# A nanobody against pyridoxal phosphate homeostasis protein

The starting nanobody meets its target, a pyridoxal phosphate homeostasis protein from Actinomycetota, mostly through CDR2 and CDR3. Binder F52 rests on target Y8, G9, V12 and L49, while binder L105 lies against target V12 and I15. CDR3 then runs past target A26 to Q30 and on to R52 and D53.

Target: MSELAERYGAIVAAIAERASQASRDAAEIQLIVVSKNHGPELVRELHSLGQRDFGENRDQEAKPKAEQTQDLPDVNWHFVGQLQSNKVRSALSYSRIIHSIDRPSLLSSIQKELVLQNSLASGFIQLNLTDDPGRGGVQPKDLLEFAEKAVEVSNLEILGVMGVAALDRDPRIDFETIAAASQSLRGLIPSAKSISAGMSHDFKEAIDFGATHLRIGTVITGKRNL

Starting nanobody: QVQLVESGGGLVQAGGSLRLSCAASGNISGFNLMGWYRQTPGSQRELVATIFRVNNEYAGNTNYVDSVKGRFTISGDNAKNTVYLQMSSLKPEDTAVYYCNLLSLRTGDGLGKEYWGQGTQVTVSS

Folding the sequences together gives this model.
């Protein structure tokens, strides 16, 4: 049994345990393995263990990896990094789930490409949980105004909100903000119930606050050889 | 649709052994984790041990909570769709209702599935 398989199994078990402790149905939780800085062989091994959802931050890394793994059935590529409008066509050639939707120009590029392809995609509105309006994401106070624009994109389903908890404070503060934003969004889009939140260091807390999509990298993908 | 039935619980003296069984009926294709949890009155269920399923077979990828590591062993029998928990060197603090669990996490745009058994009592006397 490989070290990758051991780490993967341990994380799946930890998700199941924490969901039980939080009185949640673990079957509502999706694990997304962030595969950045690893080749297609890691994707193949995880797929053989049953993993189907993989996350990538950058198009130039993700696209060749997706192409080299096209033979694997039922793989879902999630784009979890900032998506430049000029990369939308490339990203949508392999990914149907965008976690970083945060501005009208991106919505326009996504709509144009989905209409051209006659295809469907889904995604999350990314929140900016900082005081810096120059950071990516939509500040919580602007969420509903942006969401009104996002619902007008005909081939795009809004699944919910995405957030990243700050490293320099208790992550539960940010997860509470993310959960409140999700509740507000559901007032406008009742079906947008999903929450993309929680990474290697804080996924247990994210589960406590209703996260449905966990983006876990290094504690699974870690070191391969010694 | 899926039913899990635990058996093998009972009363045992400290230091003794028990073997729990969890028989699954129905279609369990596509499930990737089977495990044992335990619960004492007034507490939440806690994970005890898990075994991973790959291509509908138990692959031997196992995990244990620290308090049982080295004393409990989880295993599976693919022909019988049954998972076992071999418990040895039992302590009074192992006294609990033990529940079998079967899980498939959510993938793609679908939901996963989770099933629980009814539980079997294990009582360890001092």
């Amino acid at each position: 049994m490989s070290e990758l398989a051991e780490r993967y199994g341990a994380i799946v078990a930890a998700i199941a345990e924490r969901a039980s402790q939080a009185s949640r149905d673990a079957a509502e939780i999706q694990l997304i393995v962030v595969s950045k800085n690893h080749g297609p062989e890691l994707v193949r091994e995880l797929h053989s263990l049953g993993q189907r959802d993989f996350g990538e931050n950058r198009d130039q890394e993700a696209k060749p990896k997706a192409e080299q793994t096209q033979d694997l059935p039922d793989v879902n590529w999630h784009f979890v990094g900032q998506l430049q409008s000029n990369k939308v066509r490339s990203a949508l050639s392999y990914s149907r789930i965008i976690h970083s939707i945060d501005r009208p120009s991106l919505l326009s590029s996504i709509q144009k490409e989905l209409v051209l392809q006659n295809s469907l995609a889904s995604g999350f509105i990314q929140l900016n949980l900082t005081d810096d309006p120059g950071r990516g994401g939509v500040q919580p106070k602007d969420l509903l105004e942006f969401a009104e624009k996002a619902v007008e994109v005909s081939n795009l389903e809004i699944l919910g909100v995405m957030g990243v908890a700050a490293l320099d404070r208790d992550p539960r503060i940010d997860f509470e903000t993310i959960a409140a934003a999700s509740q507000s969004l559901r007032g406008l889009i009742p079906s947008a119930k999903s929450i993309s939140a929680g990474m290697s260091h804080d996924f247990k807390e994210a589960i406590d606050f209703g996260a449905t999509h966990l983006r876990i990298g290094t504690v699974i993908t870690g070191k391969r050889n010694l | 649709q899926v039913q899990l039935v635990e058996s093998g619980g009972g009363l045992v003296q400290a230091g003794g052994s028990l073997r729990l069984s969890c028989a699954a009926s129905g279609n369990i294709s596509g499930f990737n984790l089977m495990g044992w949890y335990r619960q004492t009155p007034g507490s939440q269920r806690e994970l005890v041990a898990t075994i991973f399923r790959v291509n509908n077979e138990y692959a031997g990828n196992t995990n244990y909570v620290d308090s049982v590591k080295g004393r409990f062993t989880i295993s599976g029998d693919n022909a019988k769709n049954t998972v076992y928990l071999q418990m040895s060197s039992l302590k009074p603090e192992d006294t609990a209702v033990y529940y079998c669990n079967l899980l498939s996490l959510r993938t793609g745009d679908g939901l996963g599935k989770e099933y629980w058994g009814q539980g079997t009592q294990v009582t360890v006397s001092s």

Numbering is sequential along each chain, with no antibody scheme. All structures and binding effects here are model predictions, so experiments could show something different. Each variant is built on, and compared with, the best design so far, called the template. Mutations are always in the binder.

## CDR1 and the middle of CDR3

Problem: What does L33→I do in CDR1?

Solution: It is predicted to destabilize the complex. Leucine brushes target V12, A13 and A16, whereas isoleucine reaches only V12. Branching closer to the backbone may fit this helix face less well.

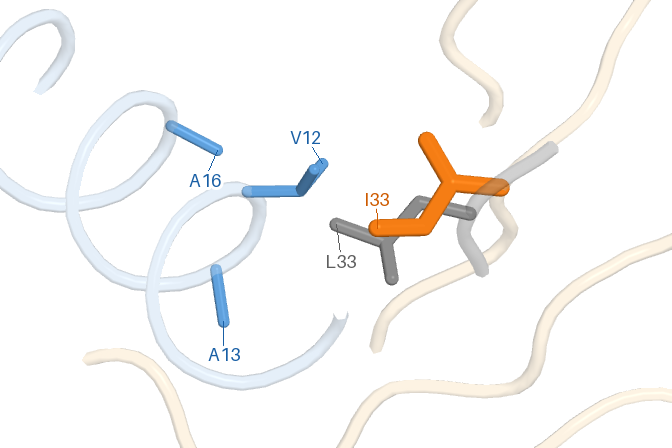
L33→I beside target V12, A13 and A16, with the old side chain gray, the new one orange and target residues blue. Dashes in these pictures mark polar contacts in a single prediction; only those that persist from model to model count as bonds in the text.

Problem: What happens with R106→G in CDR3?

Solution: The complex is predicted to be more stable, and this becomes the template. Arginine lay against target E28 and Q30, with a backbone hydrogen bond to I29. Glycine instead pairs backbones with target R52, and binder N32 and L47 gain hydrogen bonds to target L49 and S20. Shedding the side chain probably lets the loop settle differently.

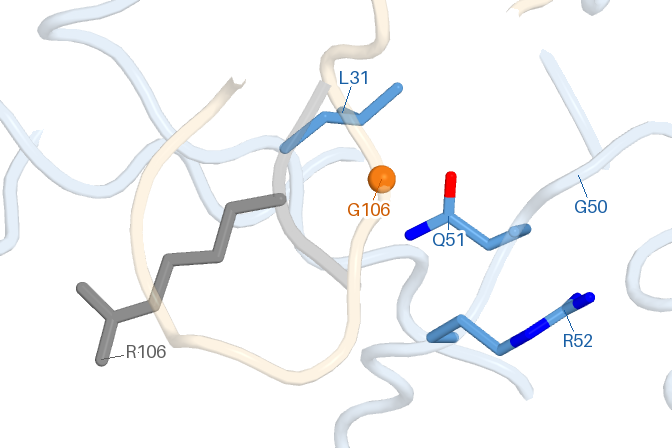
R106→G near target L31 and G50 to R52, with the old binder laid onto the new pose.

Problem: How does L105→V fare next door?

Solution: Strong destabilization is predicted. Leucine packs against target V12, I15 and A26 and pairs backbones with L31. Valine only grazes target Y8, V12, G50 and Q51, suggesting that in this loop it sits differently and loses the anchor.

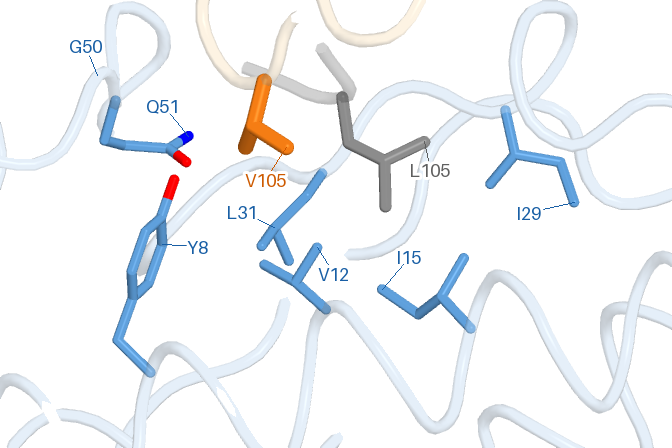
L105→V among target Y8, V12, I15, L31 and their neighbors.

## CDR2 and the flanks of CDR3

Problem: What about N55→D + N56→T + L105→V?

Solution: This set is predicted to destabilize the complex greatly. Neither CDR2 position holds a steady contact afterward, and V105 lies against target Y8 and G50 without the L31 bond. The pose shifts, bringing binder F31 onto target Y8 in place of F52.

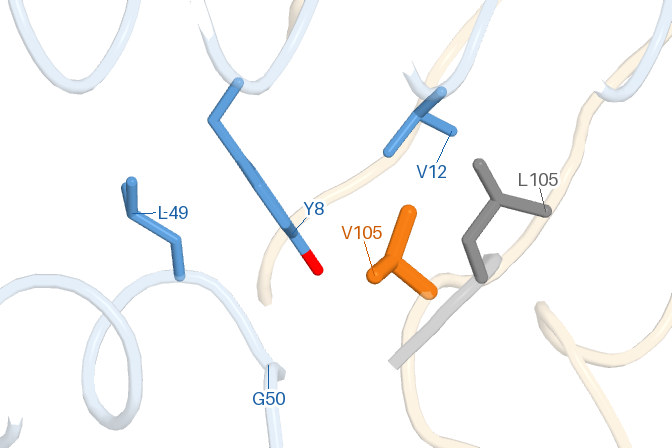
L105→V near target Y8, V12, L49 and G50, with the old binder laid onto the new pose.

Problem: What comes of S104→N + L105→V + D109→G?

Solution: The predicted complex is much less stable. N104 finds no steady partner, V105 keeps only target V12, and G109 skims target Q30, D53 and N76. Binder N32 also loses its bond to target L49.

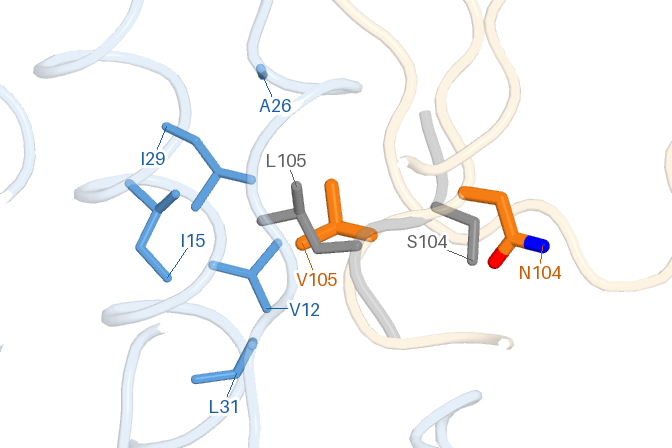
L105→V and S104→N near target V12, I15, A26, I29 and L31.

Problem: What does N55→D do alone?

Solution: It is predicted to destabilize the complex. Both side chains just brush target S48, so the contacts do not explain the loss, though the added charge may matter.

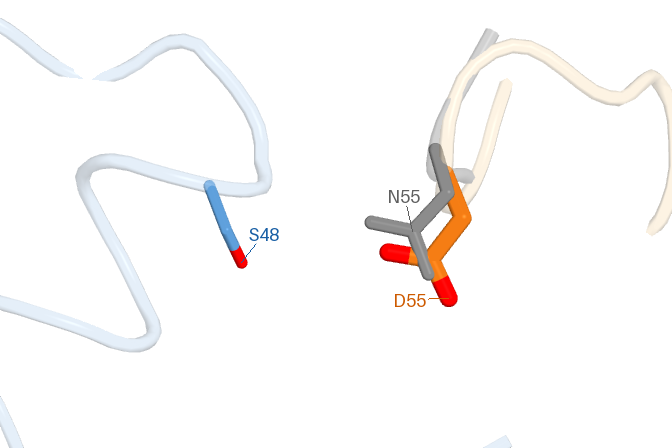
N55→D beside target S48.

Problem: And N55→D + T107→S + D109→G?

Solution: Predicted stability is about unchanged, so the template stays. S107 hydrogen-bonds to target D53, which threonine only grazed, and position 109 loses its faint contact with target N76. One or both CDR3 mutations apparently offset the cost of D55.

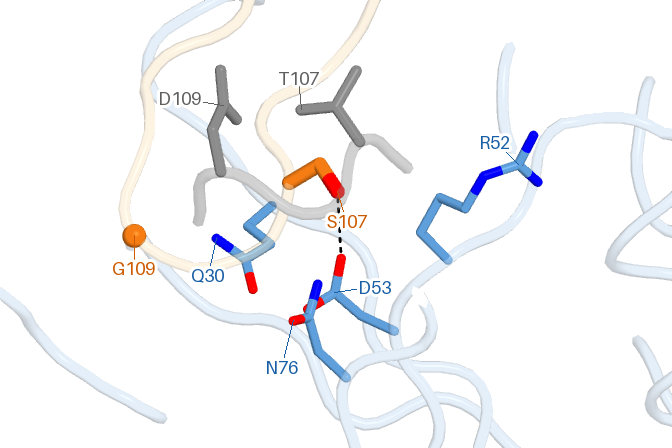
T107→S and D109→G near target Q30, R52, D53 and N76.

Problem: What follows from V54→W + N55→Y + G108→Y?

Solution: Severe destabilization is predicted, and no reliable pose emerges. In the template, V54 touches target M1 and the G108 backbone bonds to target N76. The aromatic rings may crowd these sites, but none can be blamed individually.

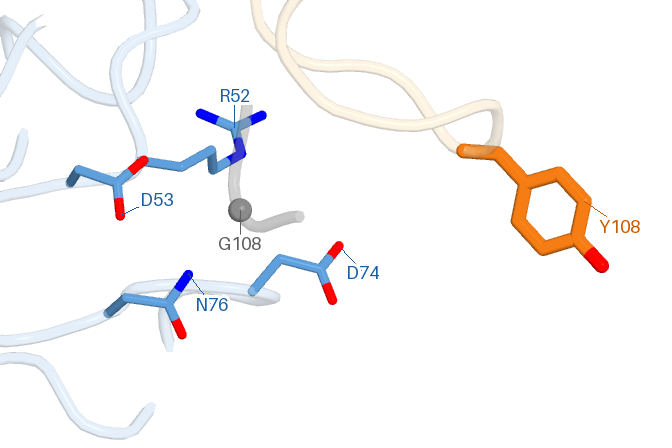
G108→Y near target R52, D53, D74 and N76, with the variant laid onto the template's pose.

Problem: How does S104→N + L105→V + T107→S fare?

Solution: The trio is predicted to stabilize the complex and becomes the template. Unlike the serine before it, N104 hydrogen-bonds to the backbone of target G50. V105 holds target V12 and I15 and keeps the L31 bond, while S107 packs against target R52. Binder G106 adds backbone bonds to target Q51 and D53.

Valine therefore depends on its neighbors, which seem to seat the loop so that a shorter side chain suffices.

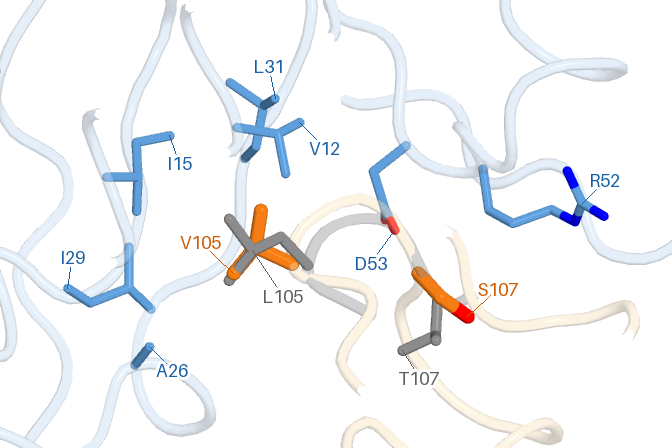
L105→V and T107→S near target V12, I15, L31, R52 and D53.

## Around target L49 to D53

Problem: What is the effect of N32→G in CDR1?

Solution: A large drop in stability is predicted. Asparagine hydrogen-bonds to the backbone of target L49, while glycine makes no steady contact. The pose shifts and binder F52 leaves target Y8 and L49, suggesting that N32 helps position the aromatic ring.

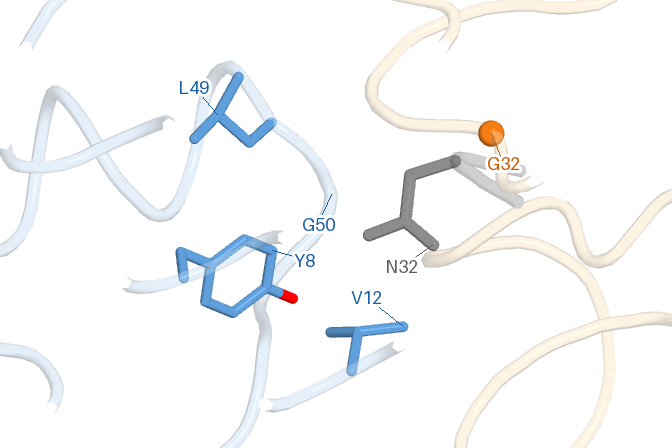
N32→G near target Y8, V12, L49 and G50.

Problem: What do V54→G + N104→S + E114→Y do together?

Solution: They are predicted to destabilize the complex sharply, leaving its pose uncertain. Replacing E114 removes a like charge near target D25, but the set also strips the side chains that meet target M1 and G50.

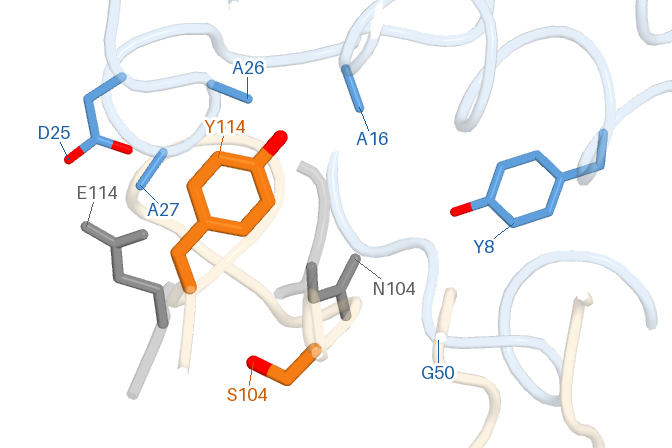
E114→Y and N104→S with target Y8, D25, A26, A27 and G50.

Problem: What about G106→R + G108→Q + L111→D?

Solution: Predicted stability falls steeply, with no dependable pose. The template's glycines bring their backbones against target Q51 to D53, where long side chains may not fit. L111 only grazed target D74, but aspartate could be repelled there. These effects cannot be separated.

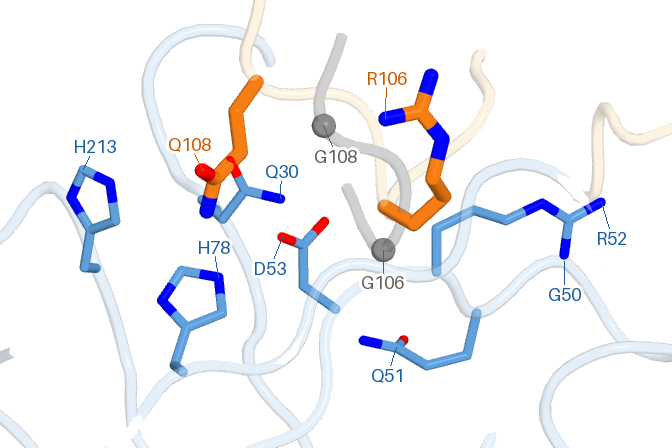
G106→R and G108→Q near target Q30 and G50 to D53, with the variant laid onto the template's pose.

## The target's first helix and its surroundings

Problem: How does L33→V + V54→L + L103→I turn out?

Solution: The set is predicted to be strongly destabilizing, and the binder has no well-defined placement. The original residues pack against target V12, M1 and the A26–A27 pair, respectively. All replacements are hydrophobic, so shape probably matters at one or more sites.

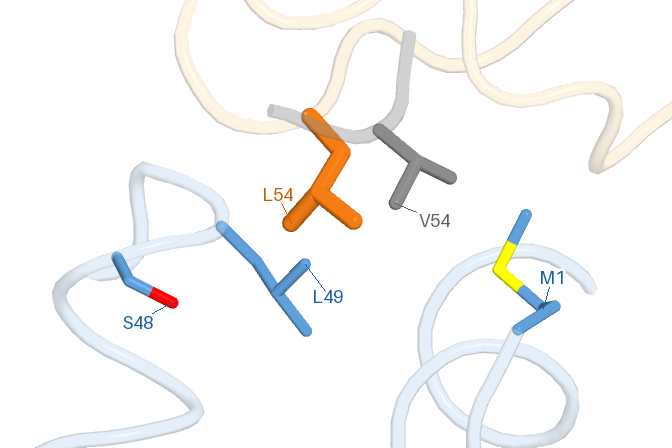
V54→L near target M1, S48 and L49.

Problem: What happens with L33→S + F52→W + S107→L?

Solution: Heavy destabilization is predicted, without a trustworthy pose. Serine removes hydrophobic cover from target V12, tryptophan enlarges the ring against target Y8, G9 and L49, and leucine adds bulk beside target R52. Any of these could contribute.

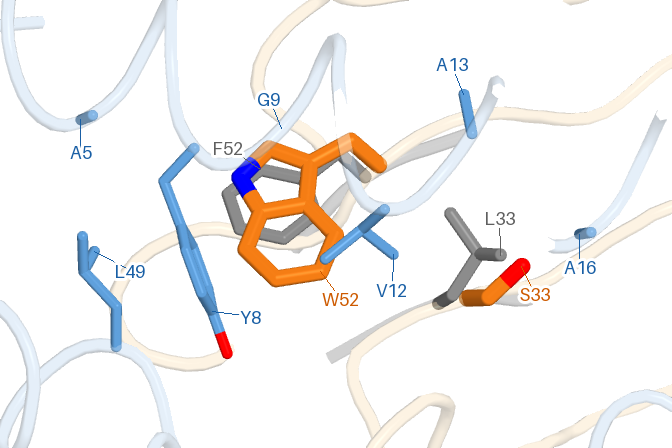
F52→W and L33→S near target Y8, G9, V12 and L49.

Problem: What does L33→I do on the current template?

Solution: It is predicted to destabilize the complex severely, and no clear pose is found. L33 now packs against target V12, and this closer fit may leave less tolerance for a differently branched isomer.

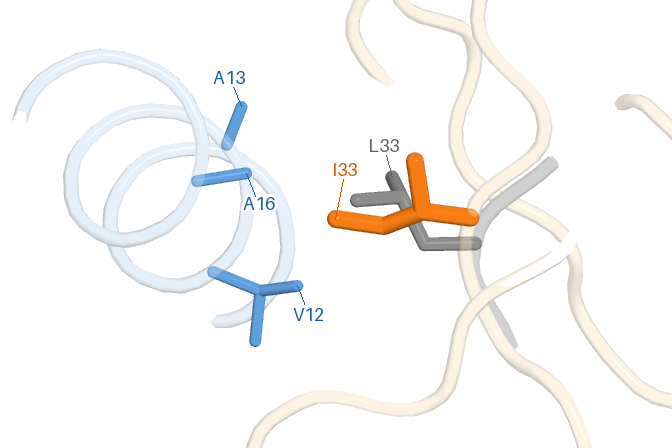
L33→I beside target V12, A13 and A16.

Problem: What does N104→S do by itself?

Solution: The complex is predicted to be far less stable. Serine loses the bond to target G50, binder V105 lets go of target I15, and binder G106 loses its bond to target Q51. This isolates N104 as important here, probably because its longer amide reaches the target backbone and steadies the loop.

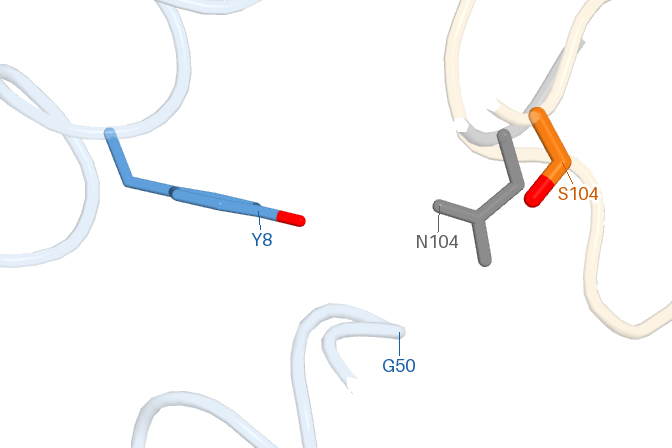
N104→S near target Y8 and G50.

Problem: And L33→Y?

Solution: Major destabilization is predicted, with the pose unresolved. Tyrosine may be too large for leucine's place against target V12. With the isoleucine results, this suggests a site selective for shape.

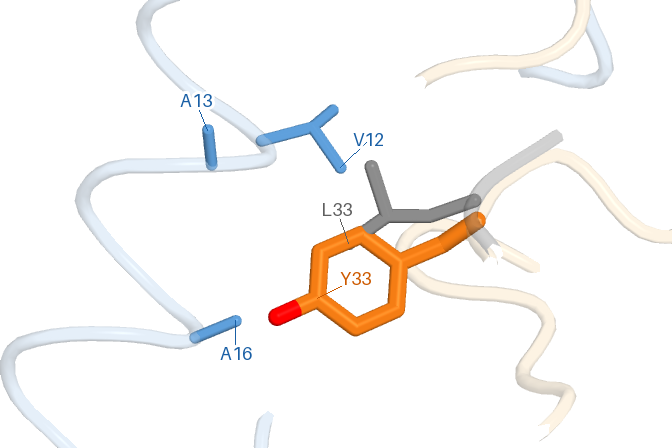
L33→Y beside target V12, A13 and A16.

## The whole interface

The best design carries S104→N + L105→V + R106→G + T107→S. It has a confidently modelled interface and is predicted to form a much more stable complex than the start.

Final nanobody: QVQLVESGGGLVQAGGSLRLSCAASGNISGFNLMGWYRQTPGSQRELVATIFRVNNEYAGNTNYVDSVKGRFTISGDNAKNTVYLQMSSLKPEDTAVYYCNLLNVGSGDGLGKEYWGQGTQVTVSS

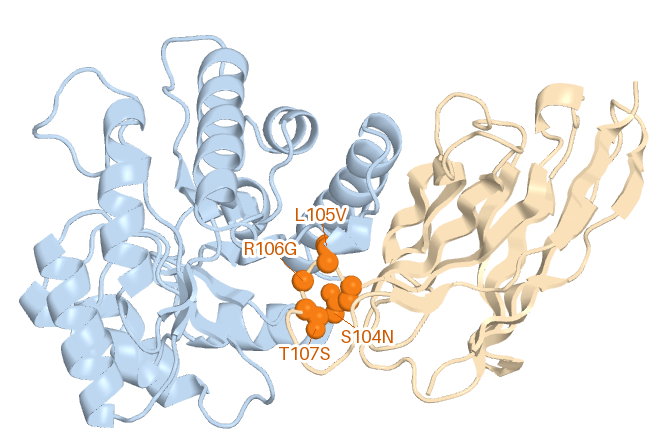
The final complex, with the target pale blue, the binder pale orange and side chains that differ from the start as orange spheres.

The predictions favor a binder that combines fitted hydrophobic packing with hydrogen bonds to the target's backbone. Leucine at binder 33 covers target V12, F52 covers target Y8, G9 and L49, and L103 rests on target A26 and A27. Asparagines at binder 32 and 104 reach the backbone of target L49 and G50. Glycine at binder 106 lies along target Q51 to D53, followed by small residues at 107 and 108.

Valine at binder 105 suits target V12 and I15, but among these variants only alongside both N104 and S107. The predictions argue against isoleucine or tyrosine at binder 33, shortening either asparagine, aspartate alone at 55, and sets of mutations that add bulk at 106 to 108.